The target was a STAS domain-containing protein from Hymenobacter.

Target sequence: MSATLNSVGTSRPAISALTPIDLDTVDAIQAIRTLAQQPEHARSNFLVDCSQLKCLRSLGVSYVVSQLLLLHQSGSGVWLCNVSPVLKRCLKLLRLDSLFRSV

Starting nanobody binder: QVQLVETGGGLVQAGGSLRLSCAASGNTSSINITGWFRQAPGKQRELVAAIATDGRTNYADSVKGRFTISRDNTKGSVYLQMNSLKPEDTAVYYCAAARDSGRFVIVEYWGRGTQVTVSS

A model of the two together, with the target as the first chain:
Amino acid sequence: MSATLNSVGTSRPAISALTPIDLDTVDAIQAIRTLAQQPEHARSNFLVDCSQLKCLRSLGVSYVVSQLLLLHQSGSGVWLCNVSPVLKRCLKLLRLDSLFRSV
Amino acid sequence: QVQLVETGGGLVQAGGSLRLSCAASGNTSSINITGWFRQAPGKQRELVAAIATDGRTNYADSVKGRFTISRDNTKGSVYLQMNSLKPEDTAVYYCAAARDSGRFVIVEYWGRGTQVTVSS
Repeated sequence: MSATLNSVGTSRPAISALTPIDLDTVDAIQAIRTLAQQPEHARSNFLVDCSQLKCLRSLGVSYVVSQLLLLHQSGSGVWLCNVSPVLKRCLKLLRLDSLFRSV
Repeated sequence: QVQLVETGGGLVQAGGSLRLSCAASGNTSSINITGWFRQAPGKQRELVAAIATDGRTNYADSVKGRFTISRDNTKGSVYLQMNSLKPEDTAVYYCAAARDSGRFVIVEYWGRGTQVTVSS
């Protein structure tokens, strides 16, 4: 499902590109602003590779989750790959990983 | 506990076609999106196309009109039909299985990849 492209409140065009984001080098606000300066892809999707995130260890899981939520609330889709077991459990406890069918 | 196996890659001349297949085994009950990513040497991995279990599809702009993703519900296999291939399409193509949590699409499994090479 492309729910991240068709997020709550706004109809979105189909995925045009995934913009890779390294949360160890940029924060969500910087990523959102950079994307907004590109006229054709202002509502593109973000791809966050969660393997070996130093900010997860140094700033904690709450920082990472807040960054992911900021990306999501910007109206863009958010794809996560290589989600660590710790981060996965946190997303589940916060009910951010709801199963597709029950909603 | 899910294994993804890609087949169908190879060498093809520009303008030609290939059909990639992704077979999933194991417990797929939590997987509701299957997608194709590609990665050329020295470049970042990019989404090519995705299909949800309810049939909805999405495509990267660079492949719209040339590539078609589909699902065989009887076999559970996902296919990527690639037409009008260009040298720029040369990459390793990865099948990915993901769960849409309502807020995030979480890629949980990757295949080993299959090489697609498009010669001019």

All structures and binding effects here are model predictions, and experiments might show otherwise.

## Round 1: S29V, A52Y

Our model estimated that S29V with A52Y left binding about the same, so the starting design remained the baseline. Neither binder position, in CDR1 and CDR2 respectively, made lasting contact with the target before or after mutation.

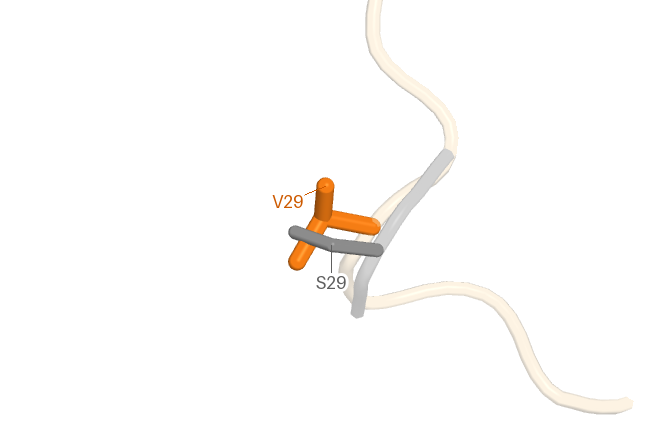
S29V, with no target residue near enough to draw; close-ups show the old side chain in gray, the new in orange and target residues in blue. These views use one predicted model apiece and draw its polar contacts as dashes; a bond that most other predictions lack is treated as absent in the text.

## Round 2: I33L

I33L was likely a wash and was not kept. In CDR1, isoleucine had only grazed target W79, whereas leucine, which branches farther from the backbone, rested against it. The closer contact brought no clear predicted benefit.

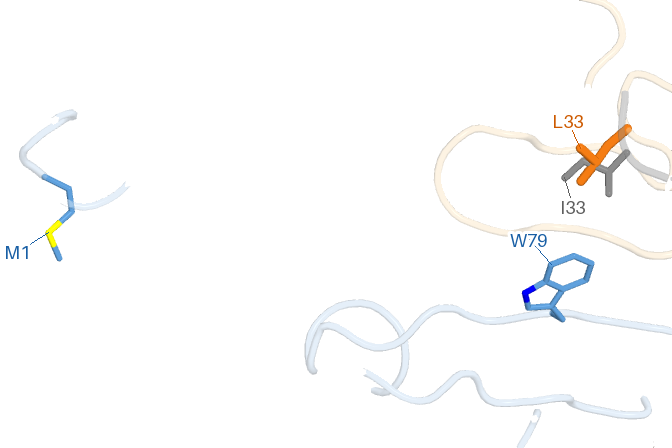
I33L beside target M1 and W79.

## Round 3: S29T, F104Y, V105W

In simulations, the S29T/F104Y/V105W variant bound far less favorably than the baseline. In CDR3, F104 had occupied a hydrophobic pocket of target L68, L69, V78, L80 and L96. Binder V105 had lain against target W79 while forming backbone hydrogen bonds with the target strand at V78 and L80.

The variant could not be placed reliably. A hydroxyl in the pocket or a bulky ring beside the strand were plausible causes, since binder S29 had no steady contact to lose.

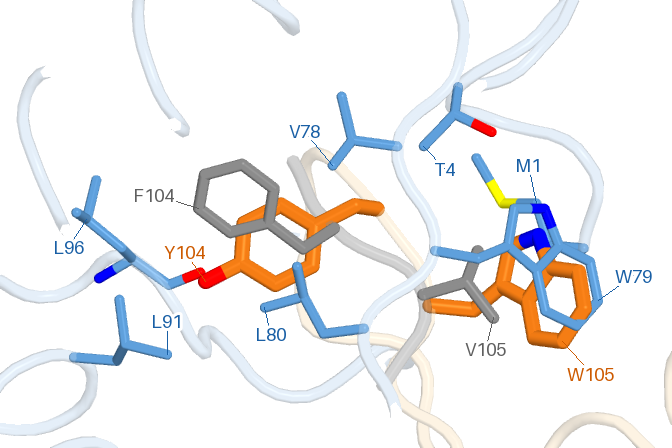
F104Y and V105W, overlaid on the earlier pose, near target V78, W79, L80 and L96.

## Round 4: S30G, F104I

For S30G with F104I, the predicted verdict was a loss. S30 in CDR1 had lain outside the interface, so suspicion fell on binder position 104, where isoleucine may have filled the leucine-rich pocket less well than a flat ring. An uncertain pose and the paired mutation left this unproven.

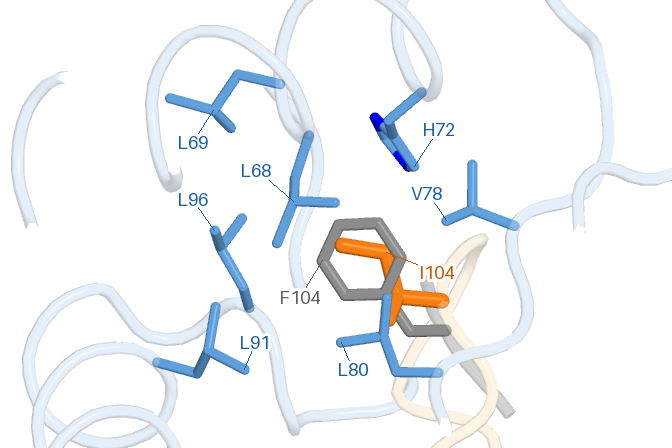
F104I among target L68, L69, V78, L80 and L96.

## Round 5: N58D, S101T, V107L

With N58D, S101T and V107L, predicted engagement with the target intensified, and this variant became the baseline. The pose shifted. In CDR3, L107 retained valine's contacts with target W79 and C81 and its backbone hydrogen bond to L80, and now also nestled against L80.

Binder T101 kept serine's hydrogen bond to the target L96 backbone and touched S98 as well as D97. In CDR2, position 58 traded contact with target I15 for a glancing touch on A14. Fuller CDR3 packing may have helped, but no mutation could be credited alone.

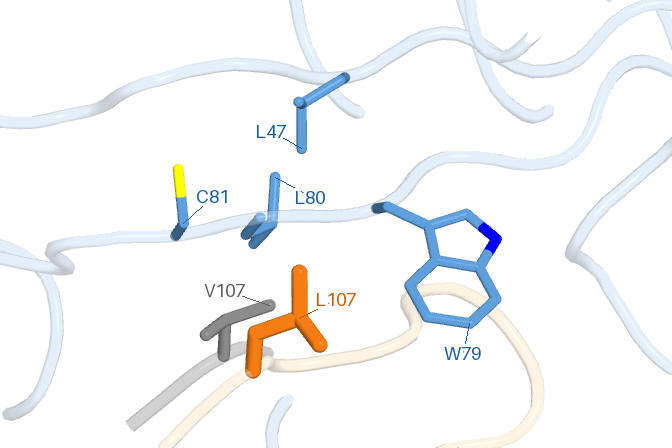
V107L beside target L47, W79, L80 and C81.

## Round 6: S30G, I33L

Our model estimated that S30G with I33L boosted binding, and both were carried forward. Binder L33 again settled against target W79, while position 30 stayed out of contact. Elsewhere, binder R103 gained contact with target F100. Because I33L had been neutral in round 2, the benefit may have depended on glycine's flexibility or on the round 5 mutations.

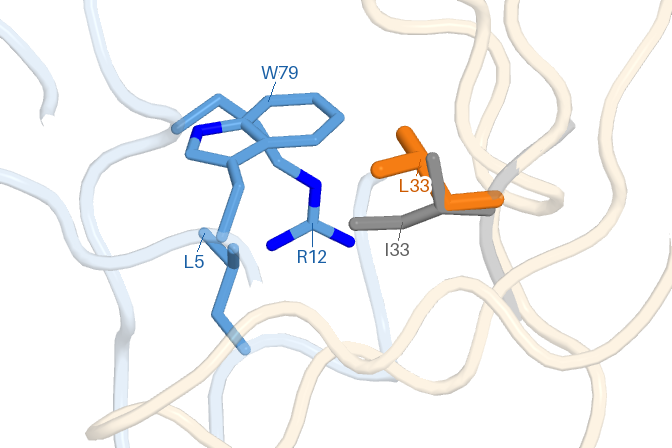
I33L near target L5, R12 and W79.

## Round 7: D54I, Y59A, T101I

Combining D54I, Y59A and T101I was likely a major setback. In CDR2, D54 had made no lasting contact and Y59 had only brushed target I15. Binder T101 had by now formed a backbone hydrogen bond with target F100 while lying against D97 and S98. Isoleucine may have suited those polar neighbors poorly, but no dependable pose emerged to support this.

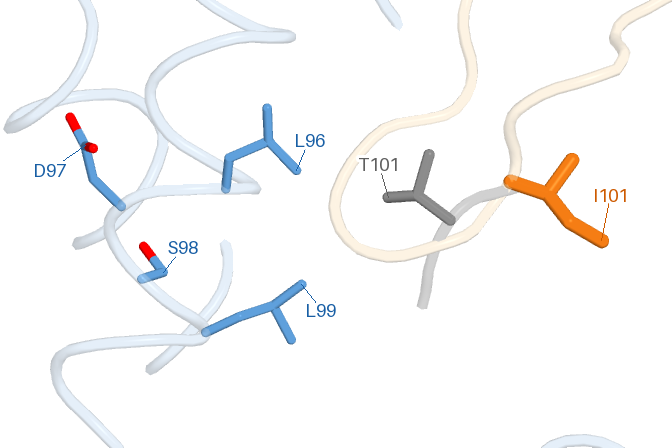
T101I beside target L96, D97, S98 and L99.

## Round 8: D58V, F104Y, L107D

The modelled D58V/F104Y/L107D variant bound much less favorably than the baseline, and its placement was uncertain. Aspartate introduced a charge where binder L107 had covered target W79, L80 and C81, a probably costly place to shed water. The hydroxyl added at binder position 104, or the change to D58 beside target I15, could also have contributed.

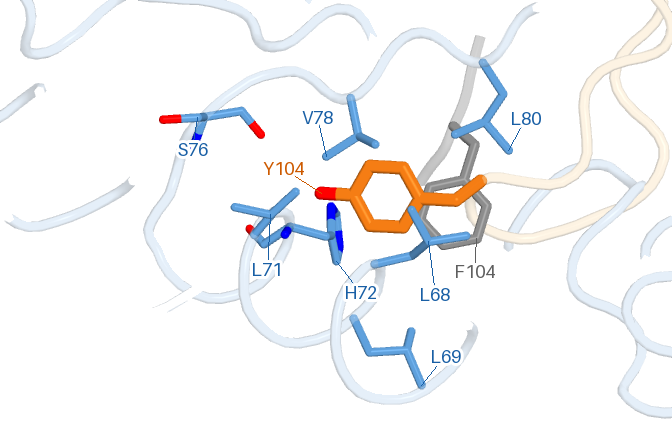
F104Y, overlaid on the earlier pose, among target L68, L69, V78 and L80.

## Round 9: D58F, V105W

The computed verdict on D58F with V105W was a large loss. Binder D58 had rested on target I15, and binder V105 on target W79. As in round 3, a variant carrying V105W found no convincing pose. Tryptophan may have crowded the backbone pairing, although it was never tested alone.

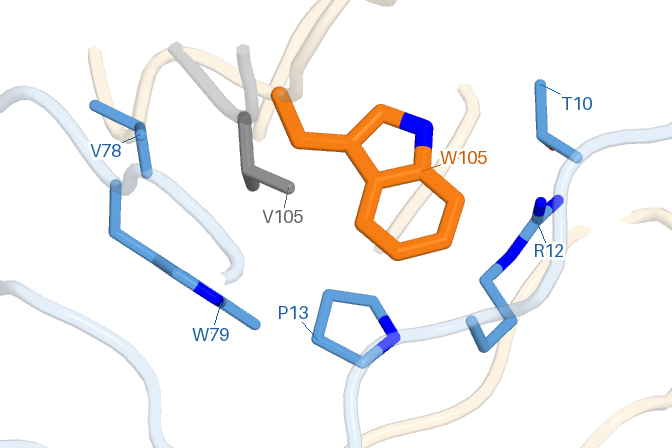
V105W, overlaid on the earlier pose, near target R12, P13, V78 and W79.

## Round 10: F104Y

With F104Y alone, predicted engagement faded sharply. Tyrosine still met target L68, V78 and L80 and reached L91, but lost L69 and L96. Binder T101 also let go of target S98, and binder R103 of target F100.

This round isolated the effect of a single hydroxyl. The nonpolar pocket probably offered it no good hydrogen-bond partner, and accommodating it appeared to disturb the neighboring binder residues.

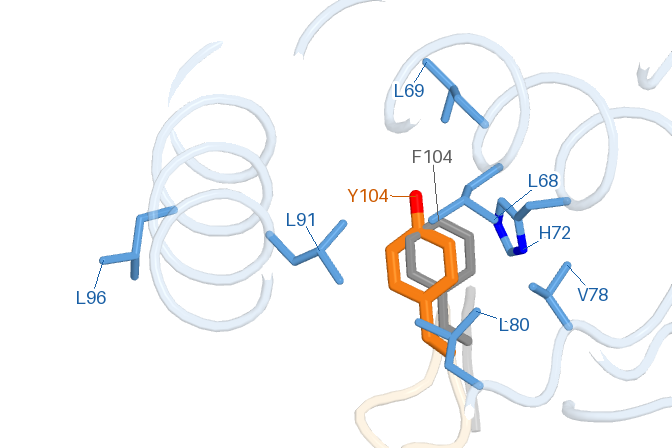
F104Y among target L68, L69, V78, L80, L91 and L96.

## Round 11: T101F, R103I, F104Y

Our model estimated that T101F, R103I and F104Y together greatly diminished binding. In a shifted pose, binder F101 merely skimmed target R95, giving up threonine's contacts. Binder I103 touched target H72 and R95 but lacked the earlier backbone hydrogen bond to H72. Binder Y104 lost target L68, L69 and L96, and framework D61 lost target S16. Since F104Y was damaging alone, the other mutations' share was unclear.

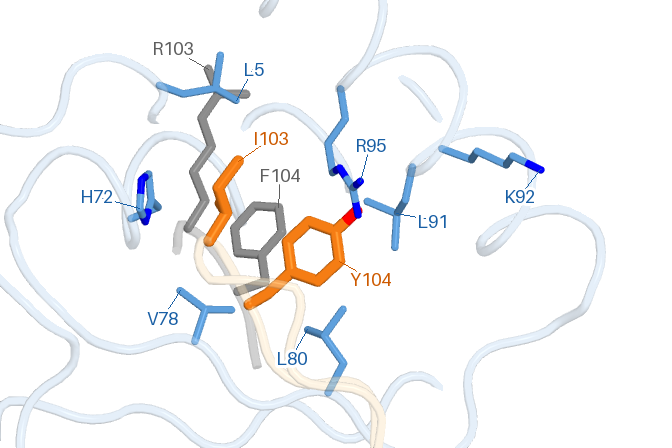
F104Y and R103I near target H72, V78, L80, L91 and R95.

## Round 12: R99H, D100T, T101S

The CDR3 combination R99H/D100T/T101S was likely a severe setback. Binder R99 had scarcely reached target D97, but binder D100 had formed a salt bridge with target R12, which neutral threonine could not replace. Serine at 101 had been tolerated in the starting design, making the lost charge a reasonable suspect, though the variant's pose was unresolved.

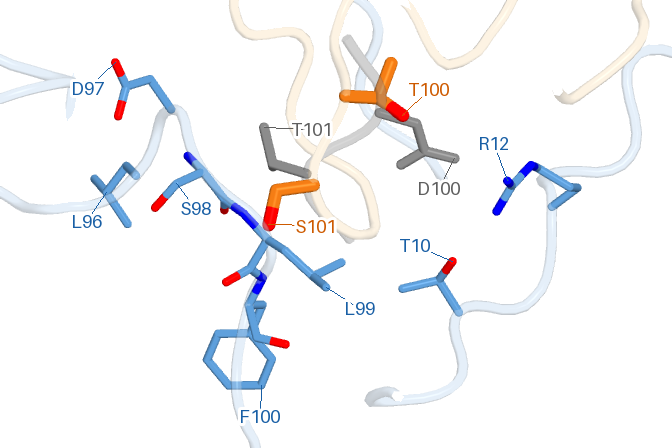
T101S and D100T, overlaid on the earlier pose, near target R12, D97, S98 and F100.

## Round 13: N32G, R56H, R103Y

In simulations, the N32G/R56H/R103Y variant bound far less favorably than the baseline. Binder R103 had lain against target H72, L96 and F100, whereas tyrosine only brushed H72 and S98. The pose moved, separating binder T101 from target D97 and S98, and binder F104 from target L96. Position 32 in CDR1 stayed out of contact and H56 in CDR2 just reached target M1, so the contacts did not reveal which mutation drove the shift.

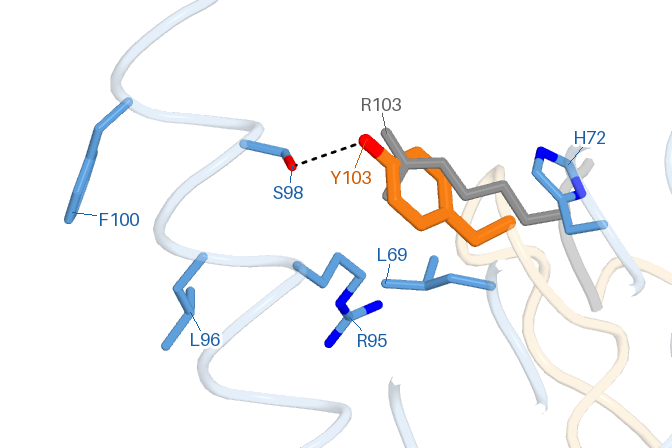
R103Y near target H72, L96, S98 and F100.

## Round 14: L107R

For L107R, the predicted verdict was a heavy loss. Leucine had covered target W79, L80 and C81, and the arginine variant could not be positioned with confidence. Consistent with round 8, this stretch of strand seemed to need a nonpolar partner and to tolerate neither charge.

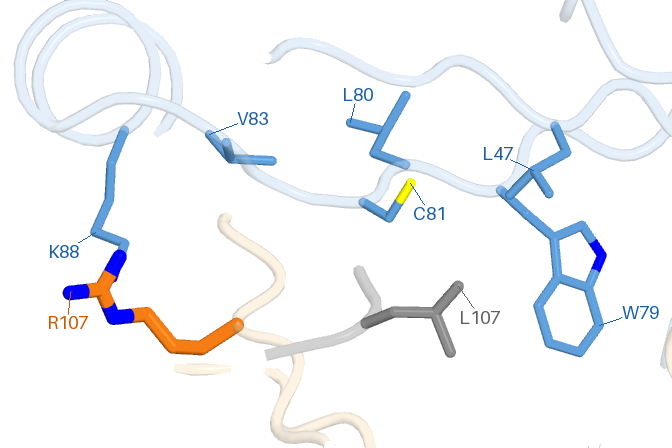
L107R, overlaid on the earlier pose, near target W79, L80, C81 and K88.

## Round 15: R56G, T101E, V105I

With R56G, T101E and V105I, modelled engagement faded markedly, leaving no trustworthy pose. Binder R56 had made no stable contact. Glutamate at 101 may have been repelled by target D97, and even isoleucine at 105 may have been too large beside target W79, but these effects could not be separated.

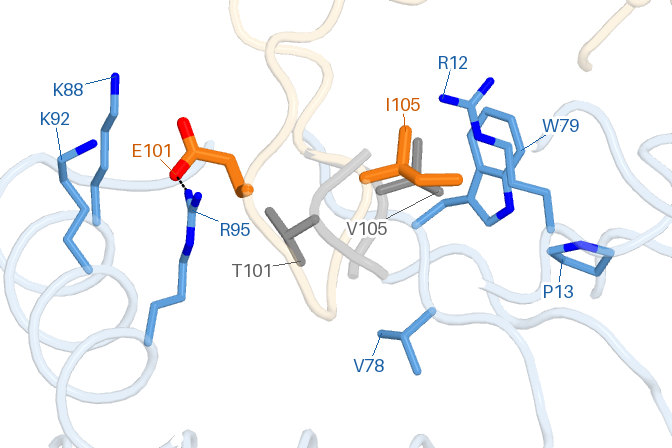
V105I and T101E with target R12, V78, W79, K92 and R95.

## Round 16: D54N, R103K, I106T

Our model estimated that D54N, R103K and I106T together strongly diminished binding. Binder D54 had been out of contact. Lysine kept the charge at 103 but lacked arginine's flat end group, which may have suited target H72 and F100. Threonine reduced the nonpolar surface at CDR3 position 106, which had touched target D97. Without a reliable pose, either explanation remained tentative.

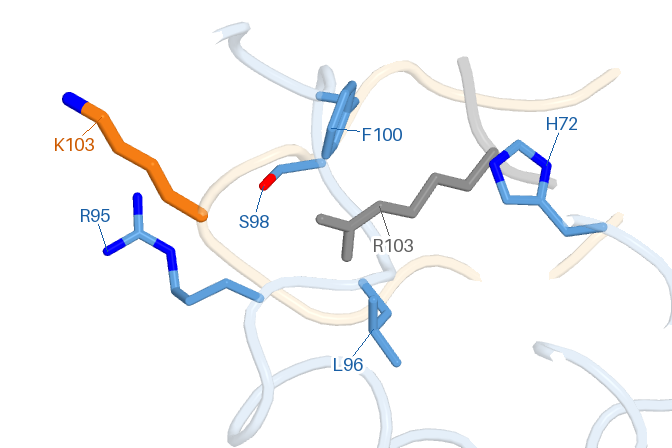
R103K, overlaid on the earlier pose, near target H72, L96 and F100.

## Round 17: R103Y

R103Y alone was likely an improvement and was kept. Tyrosine preserved the backbone hydrogen bond to target H72 and the packing against H72 and L96, though it lost target F100. The contacts did not explain the gain; perhaps a neutral ring sat better near target R95 than another positive charge. In hindsight, round 13's loss probably involved N32G or R56H, alone or in combination with tyrosine.

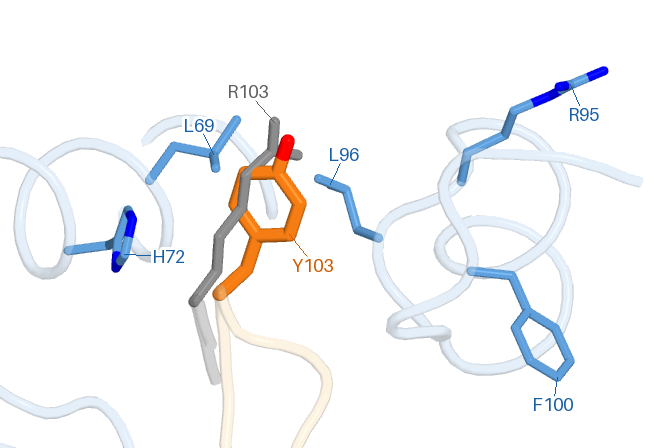
R103Y near target H72, R95, L96 and F100.

## The resulting design

The round 17 variant was the best overall, with far better predicted binding than the start. It carried S30G, I33L, N58D, S101T, R103Y and V107L.

Final sequence: QVQLVETGGGLVQAGGSLRLSCAASGNTSGINLTGWFRQAPGKQRELVAAIATDGRTDYADSVKGRFTISRDNTKGSVYLQMNSLKPEDTAVYYCAAARDTGYFVILEYWGRGTQVTVSS

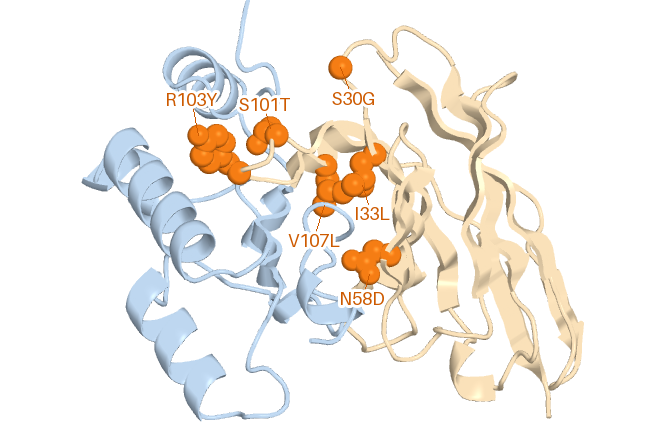
The final complex, with the target pale blue, the binder pale orange and side chains that differ from the start as orange spheres.

## What this target wanted from a binder

The predictions favored a CDR3 that paired its backbone with target V78 and L80 and covered the surrounding nonpolar surface. That meant phenylalanine at binder position 104 for the leucine-rich pocket, compact valine at 105, and an aliphatic residue such as leucine at 107. Nearby, the best design used tyrosine at 103 against target H72, small polar threonine at 101 beside target D97 and S98, and aspartate at 100 opposite target R12.

Hydrophobic binder residues L33, F37 and L47 enclosed target W79, with the latter two also reaching L18. Binder Q44, D58 and D61 met target P20, I15 and S16, respectively, although the framework positions were never varied.

The clearest things to avoid were a hydroxyl on the ring at 104 and arginine at 107. Combined mutations also argued, less firmly, against isoleucine at 104, aspartate at 107, larger residues at 101 or 105, and removing the charge at 100.